# Side-chain replacements in a minibinder against thymidylate kinase

An arginine beside an alanine-rich helical surface marked this site on thymidylate kinase from Pseudomonadota. The starting design was a 71-residue minibinder that faced the site with a β-sheet. Nothing was measured in the lab: all structures were predicted, and each outcome was judged from the computed interface.

Target sequence: MRRGLFISLEGGEGAGKSTQLKRLADRLKPRGEVVVTREPGGSPGAEAIRALLVTGAVDRWSPISETLLMYAARRDHIERTIEPALARGAIVLCDRFFDSTRAYQGAGGSAPAALIAALERDVVGDVRPDLTLILDMPVETGLARAAARGEGEARFEAKGLAFHQRLRAAFLAIAEAEPARCVLIDADAGIDEVEARIWRAVEARLA

Starting binder: RRRRLRIVRRIRLRARGERYGDVPLVALVYDDGSVSVAAAYYENGDLKFEFFEFEADDDEELLAALEELLR

Modelled complex:
Amino acid sequence: MRRGLFISLEGGEGAGKSTQLKRLADRLKPRGEVVVTREPGGSPGAEAIRALLVTGAVDRWSPISETLLMYAARRDHIERTIEPALARGAIVLCDRFFDSTRAYQGAGGSAPAALIAALERDVVGDVRPDLTLILDMPVETGLARAAARGEGEARFEAKGLAFHQRLRAAFLAIAEAEPARCVLIDADAGIDEVEARIWRAVEARLA
Amino acid sequence: RRRRLRIVRRIRLRARGERYGDVPLVALVYDDGSVSVAAAYYENGDLKFEFFEFEADDDEELLAALEELLR
């Protein structure tokens, strides 16, 4: 069985990732099995860790502790959900992956780059997205949408405007540094228009 | 009470550092005159970020600040 395709969606709070993942999954279903998942989360163990990460005071965790918790959840998610799906040829659509840790804990937080690099090397290994869609949206618009929807990342939403502006800049910089994997999507548009932009990027990778 | 910062300009730059050669940078110019410059680059396999933030009231200030950054 050929290894499946791993697609991640990245971006700040309220960029529409979960909505767009559902639409993309529907478009991809005629081509085979599609697994829609998220981080932190996506397995029973990772969902338990998610609760620790996304709630509580903004300073609940040191940058290093937060990074280690993200990676504990990520390893369980890889072992229980992502790798088995890829091995059976499924397309995996993941709401956030290691670029979120680069941005939130690295650029925004102050977790050491060497720690994040070691975790990427030793925990992620070769289970990496083939395509990463970075959804870009004005910070205040995204935070307002996230608050209205109750997306369950309240601790990160509460970190303040300066933190979220740094996240936005970090995601754009990642796209510039890794243009073969990353496609920047202007998400400040209606749902149907953003879906069309995403499909063009995904369709090009299916050809 | 509200700040709706929109990127009015995105400037792709490359810095030639003595240590790293070409490093891609993105300068984000917002509608209130704030500027955020971000780089994501690899050093010995480690992905690192550098950020610079400043205000520029006009293009002359913007160019001067970017030129200093790229030196």

Every replacement was made in the binder. Each variant was built on, and compared with, the best design so far, called the reference.

## Phe49→Glu

Phe49, on the binder's fourth strand, lay against target Arg102, Ala107, Ala170 and Ile174. With glutamate there, predicted binding was far weaker. No reliable pose emerged, probably because a short, charged side chain could not stand in for a ring on this largely nonpolar patch.

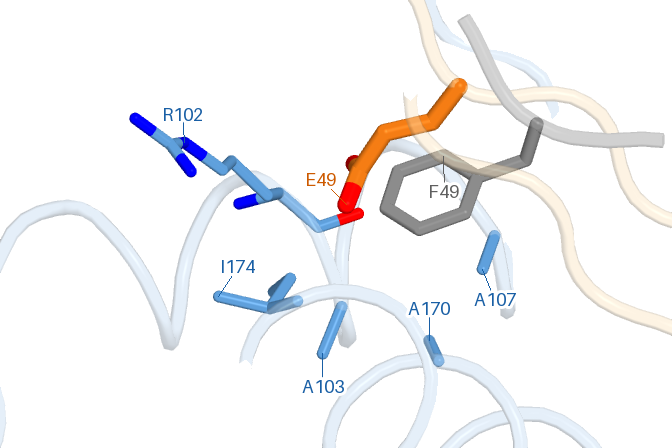
Phe49→Glu, with the old side chain gray, the new one orange, and target residues including Arg102, Ala170 and Ile174 blue. These views use one predicted model apiece and draw its polar contacts as dashes; some don't hold up in repeat predictions, and the text doesn't count them.

## Leu47→Glu

Leu47, on the same strand, rested against target Arg102. The variant ranked far worse and could not be placed with confidence. Although glutamate can pair with arginine, nonpolar contact seemed to matter more here.

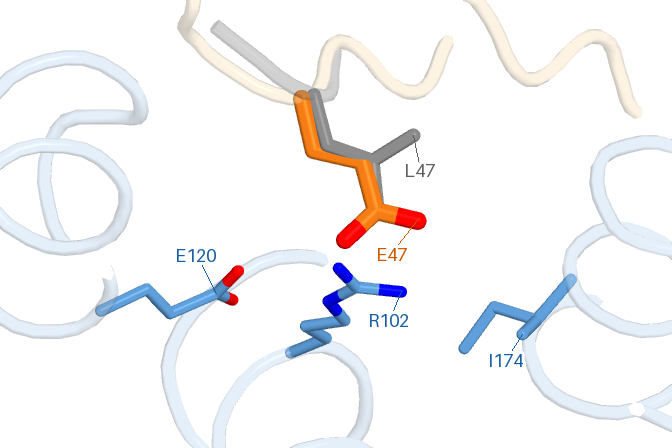
Leu47→Glu laid onto the reference pose, near target Arg102, Glu120 and Ile174.

## Ile7→Val and Leu47→Glu

This variant shortened Ile7, a loop residue touching target Arg168, and again replaced the leucine beside target Arg102. It was expected to be a weaker binder. Its pose was uncertain, so contacts could not explain why the loss was smaller than with Leu47→Glu alone.

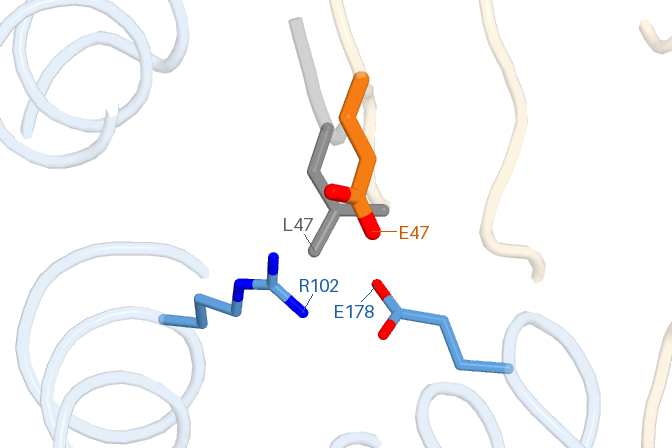
Leu47→Glu from the double variant, laid onto the reference pose near target Arg102 and Glu178.

## Ala38→Pro and Phe49→Ala

Ala38, on the third strand, touched target Ala169, while Phe49 covered the patch around target Ile174. Together the replacements were computed to be highly unfavorable, leaving no dependable pose. Proline could have disrupted the sheet's hydrogen bonds and alanine could have left a cavity, but their effects were not separated.

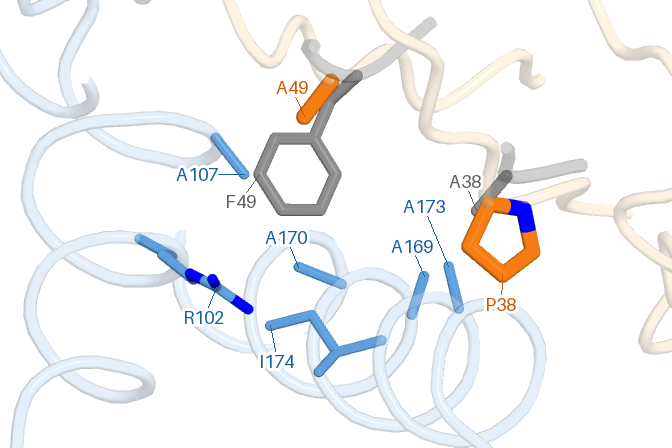
Ala38→Pro and Phe49→Ala laid onto the reference pose, near target Arg102, Ala169, Ala170 and Ile174.

## Phe49→His

Histidine put a smaller, polar ring where Phe49 had met target Arg102, Ala107, Ala170 and Ile174. Predicted affinity was much lower. The binder had no trustworthy placement, suggesting that the patch needed a hydrophobic side chain and that aromaticity alone was insufficient.

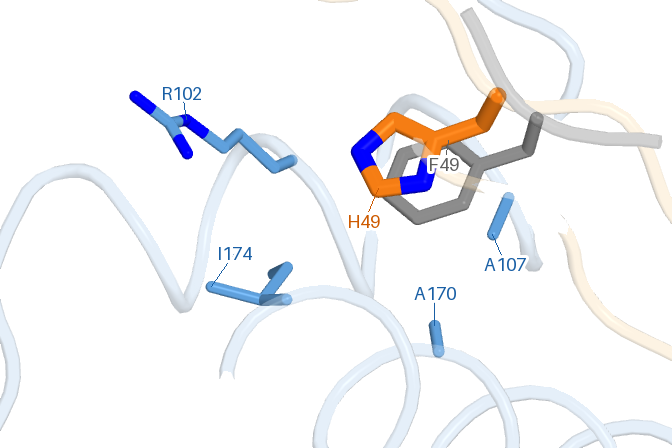
Phe49→His beside target Arg102, Ala107, Ala170 and Ile174.

## Tyr30→His

Tyr30, on the second strand, only grazed target Arg168. The histidine variant ranked better and became the reference. His30 lay against target Gln165 in a shifted pose, where binder Arg6 and Val8 reached target Leu184 and Glu176, and binder Ile7 left Arg168. The smaller ring may have let the sheet settle more comfortably.

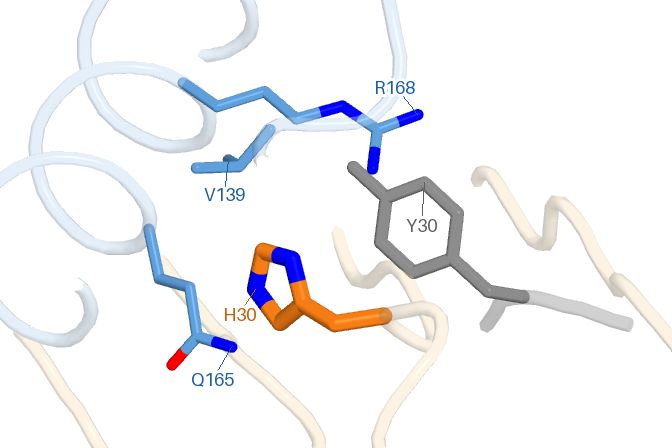
Tyr30→His, with the old binder laid onto the new pose near target Val139, Gln165 and Arg168.

## Leu5→Met

Leu5 sat in the N-terminal loop without lasting target contact. Methionine was computed to be unfavorable. It found no steady partner either, and the pose moved, separating binder Arg6 and Val8 from target Leu184 and Glu176. The effect was probably indirect.

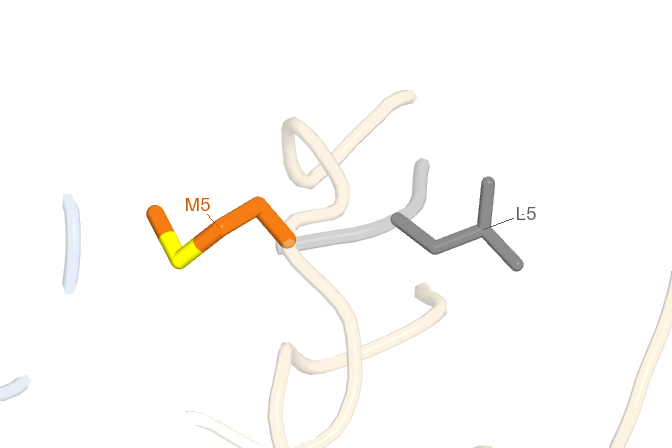
Leu5→Met, with the old binder laid onto the new pose and no target residue close enough to draw.

## Leu28→His

Leu28, on the second strand, nestled against target Arg168, Ala169 and Leu172. Predicted binding was weaker with histidine. The pose shifted, and of those partners His28 kept only Leu172. A flat, polar ring likely fitted this surface less well than a branched hydrocarbon.

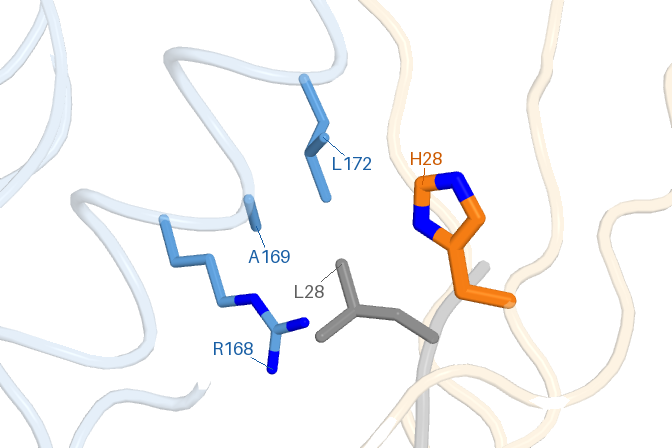
Leu28→His beside target Arg168, Ala169 and Leu172.

## Leu5→Met and Pro24→Val

Leu5 had no steady partner, whereas Pro24, on the second strand, touched target Glu176. The double variant was expected to be a stronger binder, and both replacements were carried forward.

In a shifted pose, Met5 met target Leu161 and Gln165, with a backbone hydrogen bond to the latter. Val24 stayed on Glu176, and binder Arg10 gained a salt bridge to target Asp136. Since Leu5→Met alone had ranked worse, valine apparently made the difference, perhaps by regularizing the strand, though it was never tried by itself.

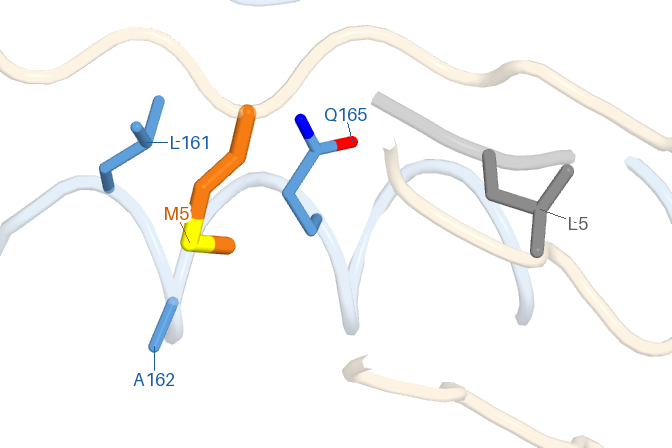
Leu5→Met, with the old binder laid onto the double variant's pose near target Leu161, Ala162 and Gln165.

## Met5→Arg

Met5 now contacted target Leu161 and Gln165. Arginine left predicted affinity about the same, and the reference kept methionine. Arg5 had no persistent partner and binder Ile7 lost target Arg168, suggesting that these loop contacts contributed little.

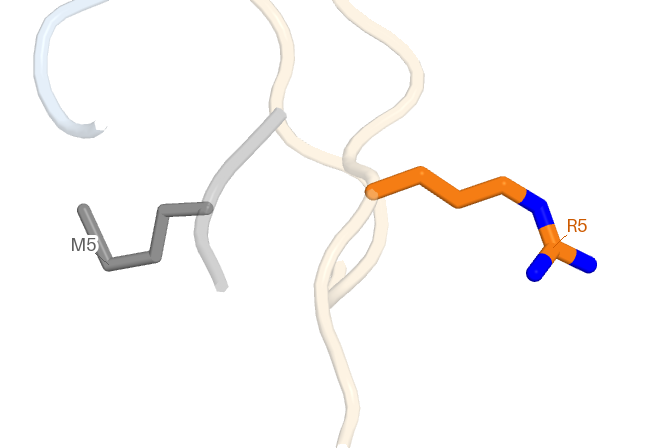
Met5→Arg, with the old binder laid onto the new pose and no target residue within drawing range.

## Asp46→Tyr

Asp46, on the fourth strand, touched target Ala117 and formed a salt bridge with Arg121. The tyrosine variant ranked worse. Tyr46 retained Ala117 but lost the charge pair, a plausible cause, although contacts also changed elsewhere.

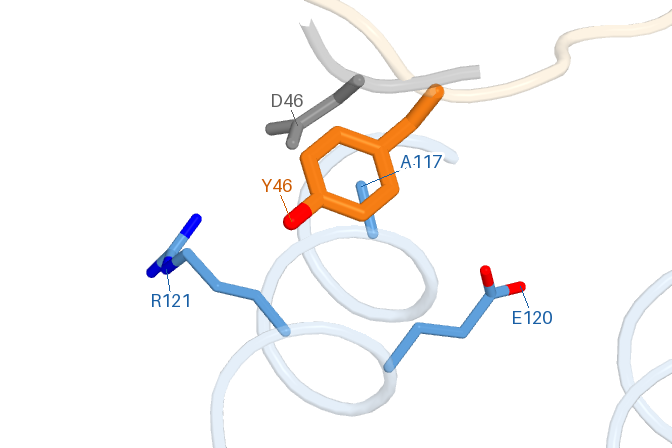
Asp46→Tyr beside target Ala117, Glu120 and Arg121.

## Ala38→Phe

The methyl group of Ala38 rested on target Ala169. Predicted binding was far weaker with phenylalanine. The ring additionally reached target Ala107, Ala170 and Ala173, but binder Leu28 lost target Arg168 and Leu172. Extra bulk probably wedged apart closely fitting surfaces.

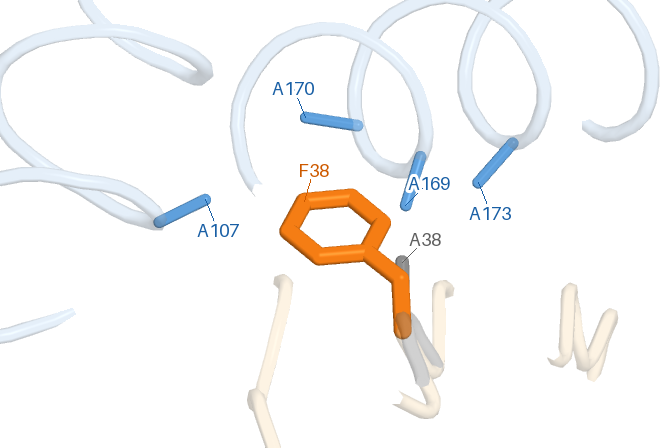
Ala38→Phe among target Ala107, Ala169, Ala170 and Ala173.

## Glu53→Thr

Glu53, on the fourth strand, lay along target Arg166 and formed a salt bridge with it. Threonine was computed to be favorable and entered the reference. Thr53 only brushed Arg166, while binder Leu47 gained contact with target Ala177. Threonine's preference for strands may have outweighed the lost bridge, but the contacts gave no clear explanation.

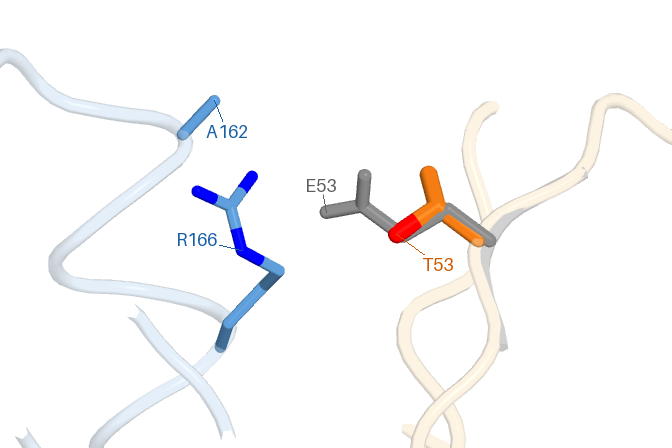
Glu53→Thr beside target Ala162 and Arg166.

## Phe49→Tyr

In this reference, Phe49 sat against target Arg102, Ala173 and Ile174. Adding a hydroxyl gave lower predicted affinity. Tyr49 hydrogen-bonded to target Arg102 and Glu178 and traded Ala173 for Ala177. Those bonds may not have repaid the cost of stripping water from the hydroxyl, consistent with the earlier polar replacements here.

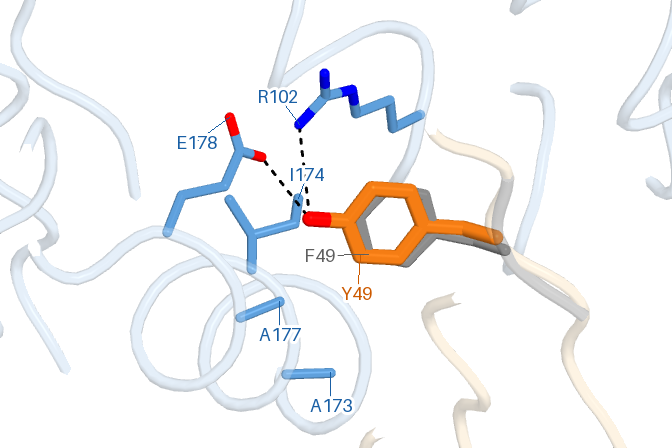
Phe49→Tyr among target Arg102, Ala173, Ile174, Ala177 and Glu178.

## Ser36→Thr

Ser36, on the third strand, made only glancing contact with target Gln165, Arg166 and Ala169. The variant was expected to be a much weaker binder. Thr36 pressed against Arg166, and contacts elsewhere were unchanged. Crowding was possible, but the contacts did not account for so large a loss.

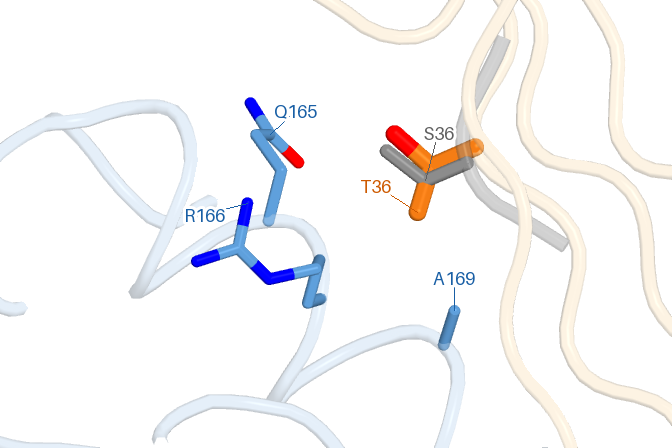
Ser36→Thr beside target Gln165, Arg166 and Ala169.

## Ala15→Leu

Ala15, on the first strand, had no consistent target contact. Leucine ranked worse. It also stayed clear of the target, and the scattered changes elsewhere, including binder Leu47 leaving target Ala177, offered no evident cause.

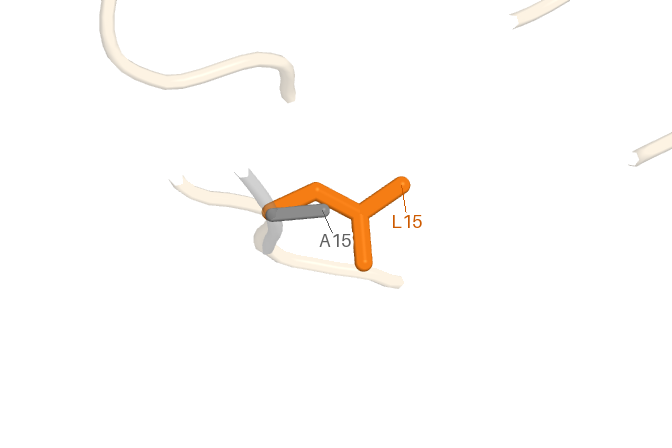
Ala15→Leu, with no target residue near enough to show.

## Ser36→Thr and Ala65→Lys

Ser36 skimmed target Gln165, Arg166 and Ala169, while Ala65, in the binder's helix, had no steady target partner. Predicted binding was essentially unchanged, and neither replacement was kept. Thr36 touched Gln165 and Arg166, and Lys65 remained off the interface. Lysine apparently offset the threonine penalty, for reasons the contacts did not reveal.

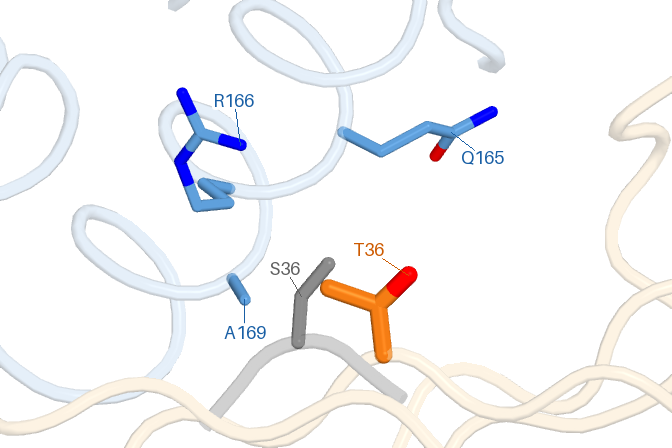
Ser36→Thr in the double variant, beside target Gln165, Arg166 and Ala169.

## Leu5→Met, Pro24→Val, Tyr30→His and Glu53→Thr combined

The best design was the reference established by Glu53→Thr, which carried these four replacements. It ranked far better than the start, and its interface was predicted with confidence.

Final binder: RRRRMRIVRRIRLRARGERYGDVVLVALVHDDGSVSVAAAYYENGDLKFEFFTFEADDDEELLAALEELLR

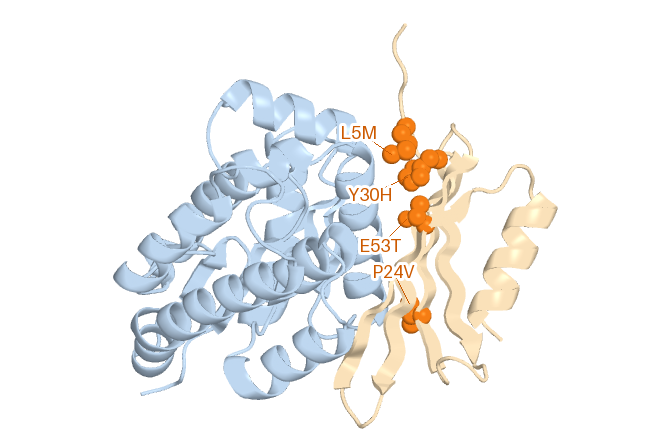
The final complex, with the target pale blue, the binder pale orange and the side chains that differ from the start as orange spheres.

## What the predictions favored

The predictions favored a sheet that laid hydrophobic side chains against the target's helices. The key binder positions were Phe49 on target Arg102, Ala173 and Ile174; Leu47 on target Ala177 and Glu178; and Leu28 on target Arg168, Ala169 and Leu172. Small residues suited binder positions 36 and 38, and aspartate at 46 suited target Arg121. Histidine at 30 and threonine at 53 were preferred, as was valine at 24 alongside Met5, although position 5 also accepted arginine.

The changes to avoid were polar or charged groups at binder positions 28, 47 and 49, bulk at 38, and loss of the charge pair at 46. Extra contacts alone were a poor guide: added packing or hydrogen bonds sometimes came with weaker predicted binding.